Reshaping a nanobody against a DUF596 protein

A tryptophan projected from a helix of the target, a DUF596 domain-containing protein from Acinetobacter, in a site that mixed aromatic and acidic side chains. The binder was a nanobody. All structures were modelled, and every verdict on binding came from computation rather than measurement.

Target sequence: MEIKQLTPAEITRNDYGFWTHPVLDEYLNQVLGDREFMTNSEHLHMMNYFNINLRQTQMEWDCSEELSDKYWGDGDIDAVAEWQPTQPQGDGWFLVSINDTDDGPIAWWAKEKVA

Starting nanobody: DVQLVESGGGLVQPGGSLRLSCAASESIFGRSLMAWYRQGPGEQRELVAVITYPGGSKYADSVKGRFTISRDNAKNMVYLLMSNLRPEDTAVYYCNRLLRTPWGQGTQVTVSS

Modelled complex:
């Protein structure tokens, strides 16, 4: 298996506003196949493999009231594409996914661990 | 894992109607987007319709005005009402979340003169 670094990449959100970093997507396809969720152990293994910390931003709690009303009130799918997830506090965070979940859209951010 | 079960397919004449249903084998979809896809003979699976948790919908151009997606969040059901069916609508129809959810077996719709 070729070891690939997870570094900032061009964000190319699809028609519904979702995106997964291509290196992360390849890793998830190999580890999960068609499974939906990682175990806690698998999650930790991935963080060590890429040498990263992870943070999440949930659209429901992050987006403007106007955008929240558009999505949760009106059900307008375009609201996800309009959402710009807030970067976590601190330097070095970069986006690695924006995807739907049982709790609505979530963005994941990665930051390289400093030795 | 949520397992999705499609039903309601069948053989229908052109111009006819069918109502497809999608149920979870477990009781909870959550607040996720739900979608219907279809796969015709020798073709790639294509997205047909999407519905948000509050009920907003979006359709592929090929089915606009003929198909209606709906959901009943209390029953964890998603539906596809297909009207004015054409032979090119012949396919296996699948529901899914826009997540890494295993595909169900689908339900066959055959539109034949």

Numbering ran sequentially along each chain, and all mutations were in the binder. At the start, its Arg31 in the CDR1 loop lay against that tryptophan, Trp72, and formed a salt bridge with target Glu60. Each trial began from the best design so far.

Trial 1 made Ser27Asn and Phe29Thr in CDR1, changes predicted to help. Asn27 came within grazing distance of target Asp102, which position 29 only brushed before and after. Elsewhere, binder Leu98 gained packing on target Tyr16, and binder Arg100 traded a hydrogen bond to target Asn29 for salt bridges with Glu36 and Asp102. The benefit may therefore have been indirect. Both mutations were kept.

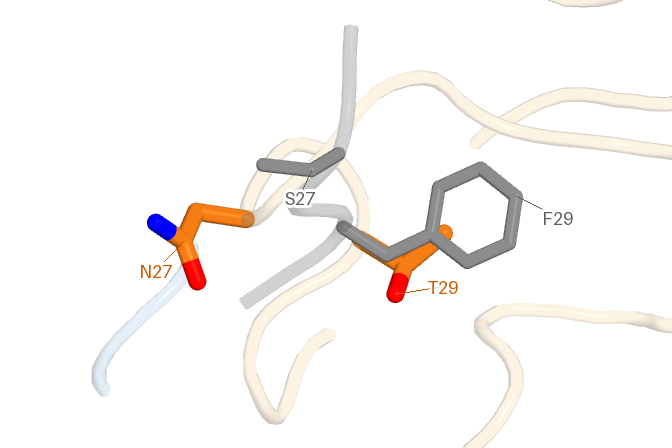
Ser27Asn and Phe29Thr, with old side chains gray and new ones orange; target residues, blue in the close-ups, are too distant to appear here. Only one of the repeated predictions is pictured each time, with dashes for its possible hydrogen bonds; the text follows the consensus of the predictions, so the two can differ.

In trial 2, after Ser32Lys and Leu33Asn in CDR1, predicted affinity fell sharply, and the binder could not be placed reliably. Ser32 had made little contact, but Leu33 had rested on target Phe18, Ile77 and Asp100. A polar amide probably suited that largely nonpolar patch poorly, although the longer lysine may also have interfered.

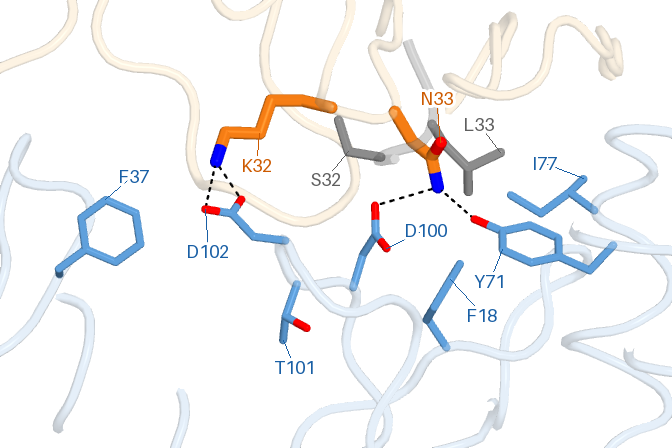
Ser32Lys and Leu33Asn near target Phe18, Ile77 and Asp100.

For trial 3, Lys58Glu in CDR2 with Leu99Ile in CDR3, the computed verdict was a large loss. No dependable binding mode emerged. Lys58 had lain against target Ile77 and paired with Asp78, whereas Leu99 had only skimmed Asn14. Placing one carboxylate beside another was the likelier fault, though it was not tested alone.

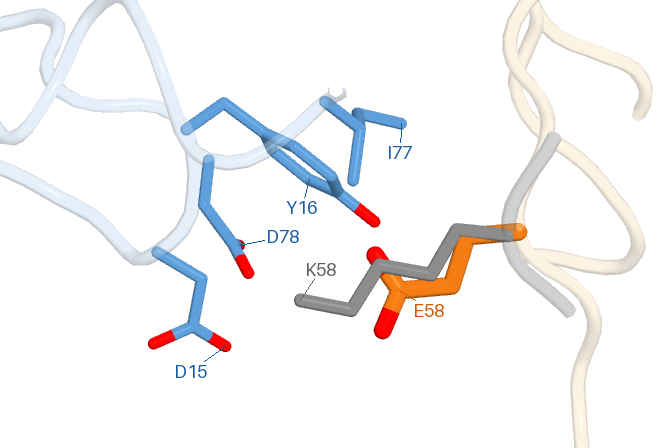
Lys58Glu near target Ile77 and Asp78.

Trial 4 combined Thr52Glu in CDR2 with Leu98Val in CDR3, and modelled affinity was greatly diminished, with the complex left uncertain. Thr52 had hydrogen bonded to the backbone of target Gly75 and touched Ile77. Glutamate would bring charge near target Asp78, while valine might fall short of Leu98's partner, target Tyr16.

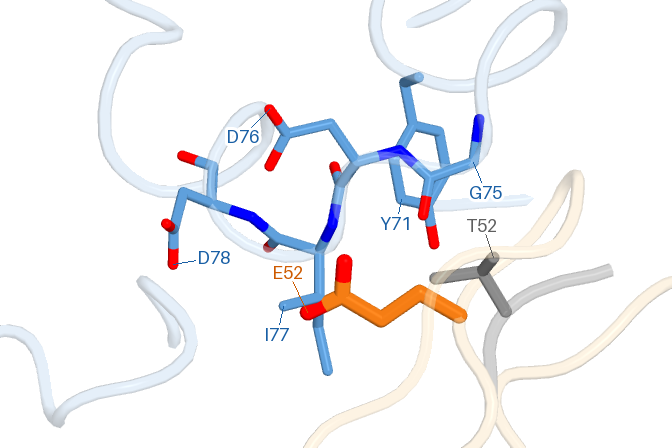
Thr52Glu near target Gly75, Ile77 and Asp78, with the variant laid onto the earlier pose.

The changes of trial 5, Thr52Leu in CDR2 and Arg97Thr in CDR3, were predicted to hurt badly. The model settled on no convincing arrangement. Leucine lacked the hydroxyl for bonding to target Gly75, and threonine could not replace Arg97's salt bridge with target Glu36. Either loss might have been responsible.

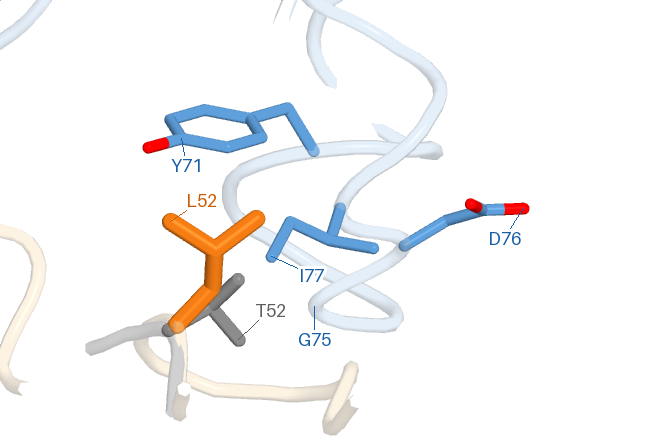
Thr52Leu near target Gly75 and Ile77, with the variant laid onto the earlier pose.

After Leu33Ile and Thr52Asn in trial 6, expected affinity was about level with the best design so far. Ile33 kept its contacts with target Phe18 and Asp100 but lost Ile77. Asn52 preserved the hydrogen bond to target Gly75 and added packing on Tyr71. Each retained the chemical character of its position, which probably explained the tolerance. Neither was adopted.

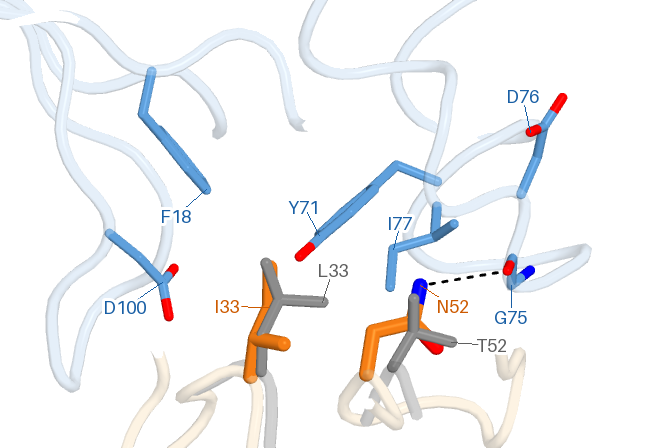
Leu33Ile and Thr52Asn near target Phe18, Tyr71, Gly75 and Ile77.

The prediction for trial 7, Gly30Ile and Leu33Gly in CDR1, was a severe loss. No trustworthy complex was obtained. Glycine removed the side chain that had covered target Phe18 and Ile77. Gly30 had scarcely met target Asp102, but a branched replacement might also have constrained the loop.

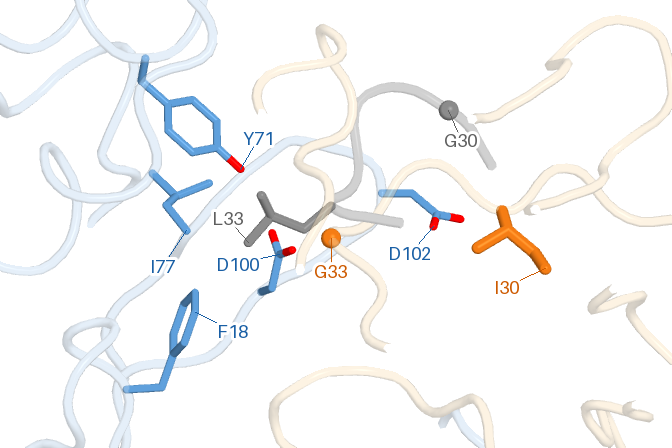
Gly30Ile and Leu33Gly near target Phe18, Ile77 and Asp102.

Trial 8 made Arg100Gln alone in CDR3, and computed affinity dropped steeply, leaving the binder's placement in doubt. The arginine had bridged target Glu36 and Asp102 while lying against Thr101. Glutamine could still donate hydrogen bonds, so the result suggested that charge and reach mattered here.

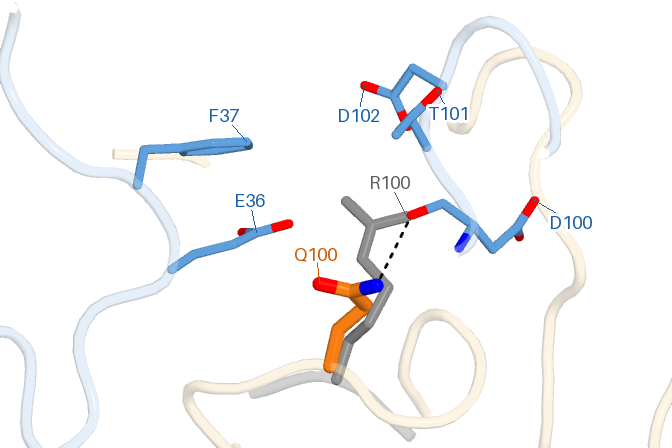
Arg100Gln near target Glu36, Thr101 and Asp102.

In trial 9, Thr52Ser in CDR2 and Thr101Arg in CDR3 were predicted to help. Ser52 kept threonine's contacts. Binder Thr101 had only skirted target Asp34, Arg35 and Glu36, whereas arginine packed along all three and hydrogen bonded to Asn29 and the Gly33 backbone. Binder Leu33 also gained target Tyr71, and Leu98 gained Phe18. The new contacts pointed toward arginine, without separating its effect from serine's. Both mutations were carried forward.

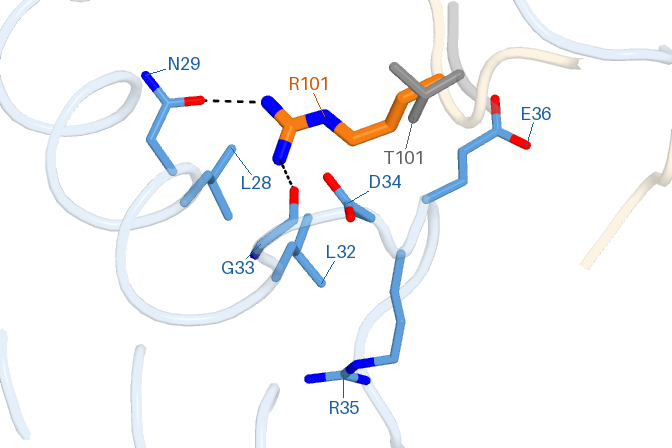
Thr101Arg near target Asn29, Gly33, Asp34, Arg35 and Glu36.

After Leu33Thr in trial 10, the binder showed a large loss in modelled affinity. Threonine kept the backbone hydrogen bond to target Asp100 and formed a new hydrogen bond to Tyr71, but gave up leucine's packing on Phe18, Tyr71, Ile77 and Asp100. One polar bond apparently could not repay the lost nonpolar contact.

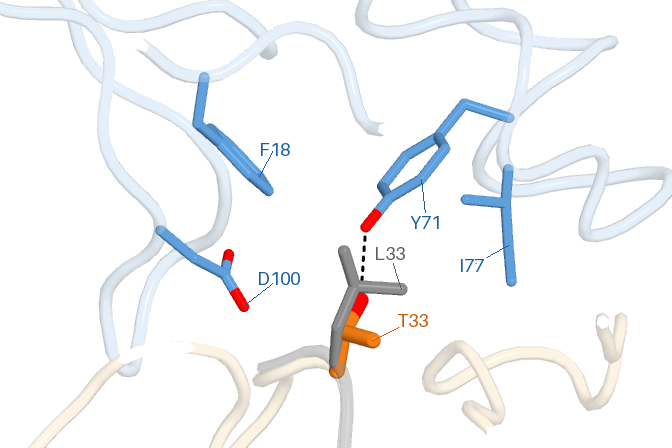
Leu33Thr near target Phe18, Tyr71, Ile77 and Asp100.

For Leu98Glu in trial 11, the computed result was much weaker binding. Leucine had touched both target Tyr16 and Phe18, but glutamate touched only Phe18, and binder Arg100 exchanged its salt bridge to target Glu36 for one to Asp25. A carboxylate was probably costly to bury against aromatic rings.

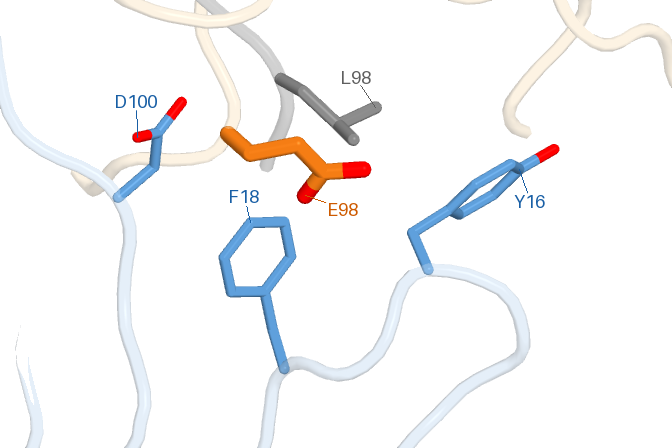
Leu98Glu near target Tyr16 and Phe18.

Trial 12 paired Ser52Thr with Gly56His in CDR2, and predicted affinity was diminished. Threonine matched serine's contacts. Where glycine had hardly touched the target, histidine packed on Gly75 and hydrogen bonded to the Asp74 backbone. However, binder Leu33 lost packing on target Asp100, and binder Arg100 on Glu36. Those losses may have outweighed the additions.

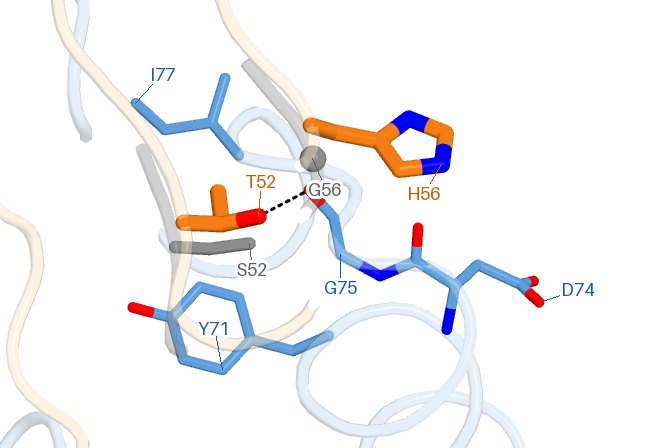
Ser52Thr and Gly56His near target Asp74, Gly75 and Ile77.

The Ser32Gly and Leu33Ile changes of trial 13 were predicted to do little. Position 32 remained at the fringe of the interface. Ile33 lost packing on target Asp100 but still covered Phe18, Tyr71 and Ile77, again suggesting that a similarly sized aliphatic side chain sufficed. The best design so far stood.

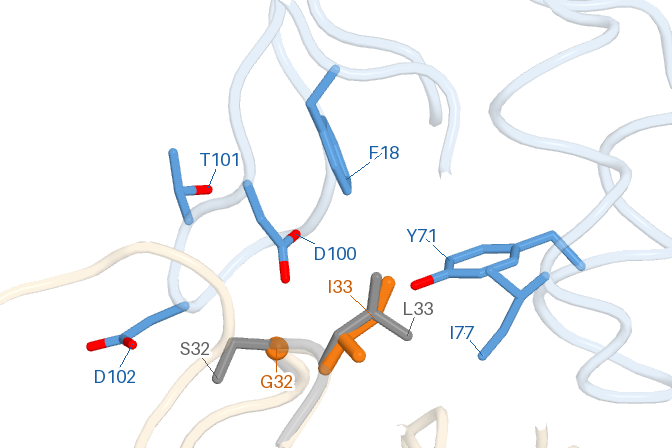
Ser32Gly and Leu33Ile near target Phe18, Tyr71, Ile77 and Asp100.

After Pro102Tyr in CDR3, in trial 14, expected affinity declined. Proline had only grazed target Asp34, while tyrosine lay across Asp34, Arg35 and Glu36. Yet binder Arg100 lost its salt bridge to target Asp102, binder Arg101 lost its bond to Gly33, and binder Asp1 came close to the like-charged target Glu36. Proline may have held the loop in a shape that served both arginines.

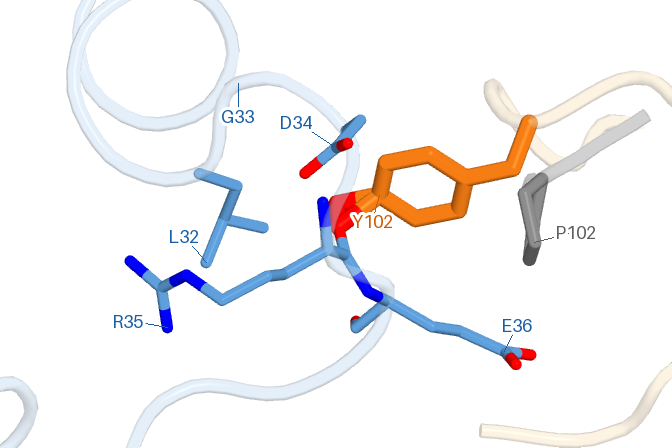
Pro102Tyr near target Asp34, Arg35 and Glu36.

The prediction for trial 15, Arg97Tyr and Pro102Asn in CDR3, was a heavy loss. Tyr97 made no lasting contact in place of the salt bridge to target Glu36. Asn102 hydrogen bonded to the backbone of target Asp34, but binder Arg100 again parted from target Asp102. The new bond seemed poor compensation for the missing charge pairs.

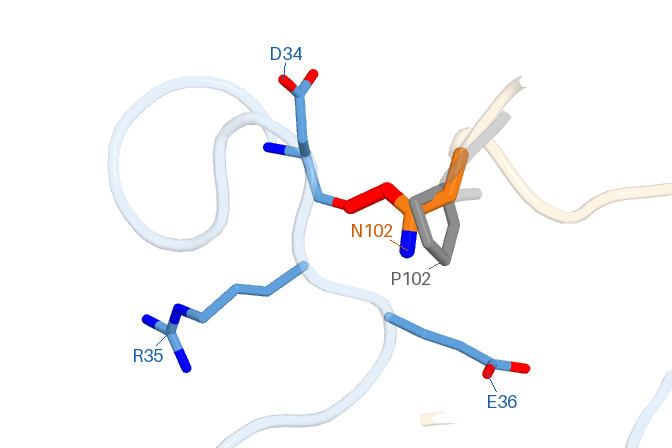
Pro102Asn near target Asp34, Arg35 and Glu36.

Trial 16 made Lys58Gly in CDR2 and Arg101Glu in CDR3, and modelled affinity was far lower. Glycine abandoned target Ile77 and Asp78, while glutamate lost arginine's hydrogen bonds and only brushed target Glu36. The binder shifted, pulling Leu33 off target Phe18 and Ile77. Both mutations removed positive charge facing an acidic surface, so both may have contributed.

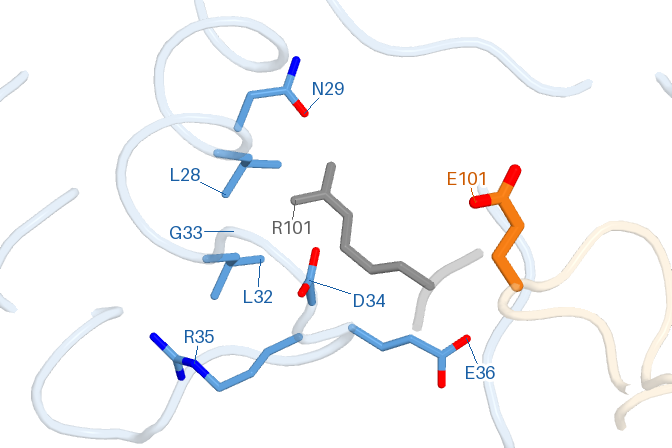
Arg101Glu near target Asn29, Gly33, Asp34 and Glu36.

In trial 17, Gly30Glu in CDR1 and Ser57Ala in CDR2 were predicted to hurt. Neither position made much contact before or after. Binder Thr29 gained a hydrogen bond to the backbone of target Asp102, while binder Arg31 lost its own. The contacts did not clearly explain the decline.

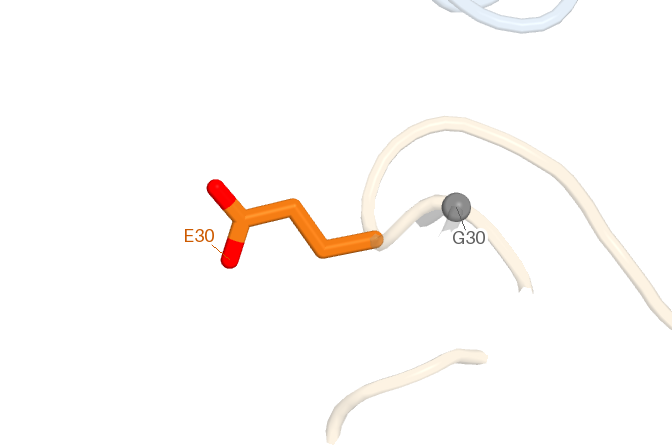
Gly30Glu, with the old binder laid onto the new pose and no target residue close enough to be drawn.

After Leu33His and Arg97Phe in trial 18, computed affinity fell far below that of the best design so far. Histidine bonded to the backbone of target Gly75 but left Phe18 and Asp100, and phenylalanine found no stable partner in place of target Glu36. The binder moved, and its Arg31 left target Glu60 and Trp72 for Glu36. Neither ring appeared to reproduce the role of the side chain it replaced.

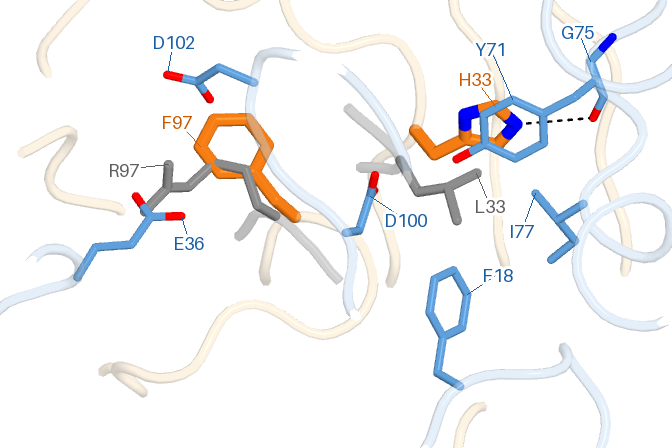
Leu33His and Arg97Phe near target Phe18, Glu36, Gly75 and Ile77.

For Leu99Phe in CDR3, in trial 19, the prediction was a gain. Leucine had made only glancing contact with target Asn14 and Phe18, whereas phenylalanine packed against both Tyr16 and Phe18, displacing binder Leu98 from the latter. The broad ring probably covered this aromatic surface more fully. The mutation was kept.

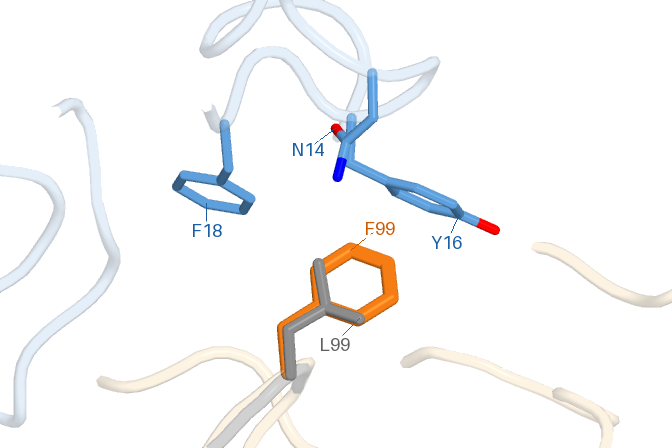
Leu99Phe near target Asn14, Tyr16 and Phe18.

The best design overall carried Ser27Asn, Phe29Thr, Thr52Ser, Leu99Phe and Thr101Arg. It was predicted to bind far better than the starting nanobody, with a confidently modelled interface.

Final nanobody: DVQLVESGGGLVQPGGSLRLSCAASENITGRSLMAWYRQGPGEQRELVAVISYPGGSKYADSVKGRFTISRDNAKNMVYLLMSNLRPEDTAVYYCNRLFRRPWGQGTQVTVSS

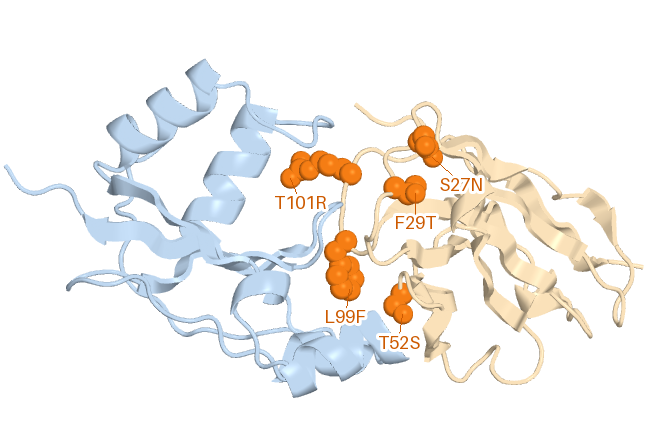
The whole final complex, with the target pale blue, the binder pale orange and side chains that differ from the start as orange spheres.

The predictions favored nonpolar cover for target Tyr16, Phe18, Tyr71 and Ile77, supplied by leucine or isoleucine at binder position 33, leucine at 98 and phenylalanine at 99. A small polar residue at binder position 52 suited the backbone of target Gly75. Binder Arg31, Leu47, Val50 and Pro54 also made contact but were never varied.

Around this core, the models favored positive charge: binder Arg100 for target Glu36 and Asp102, and, on evidence from paired mutations, Arg97 for Glu36, Lys58 for Asp78, and Arg101 along the Gly33 to Glu36 loop. They disfavored small or polar residues at binder position 33, new acidic side chains at the interface, and replacing Pro102, where added contacts came at the expense of a neighboring salt bridge.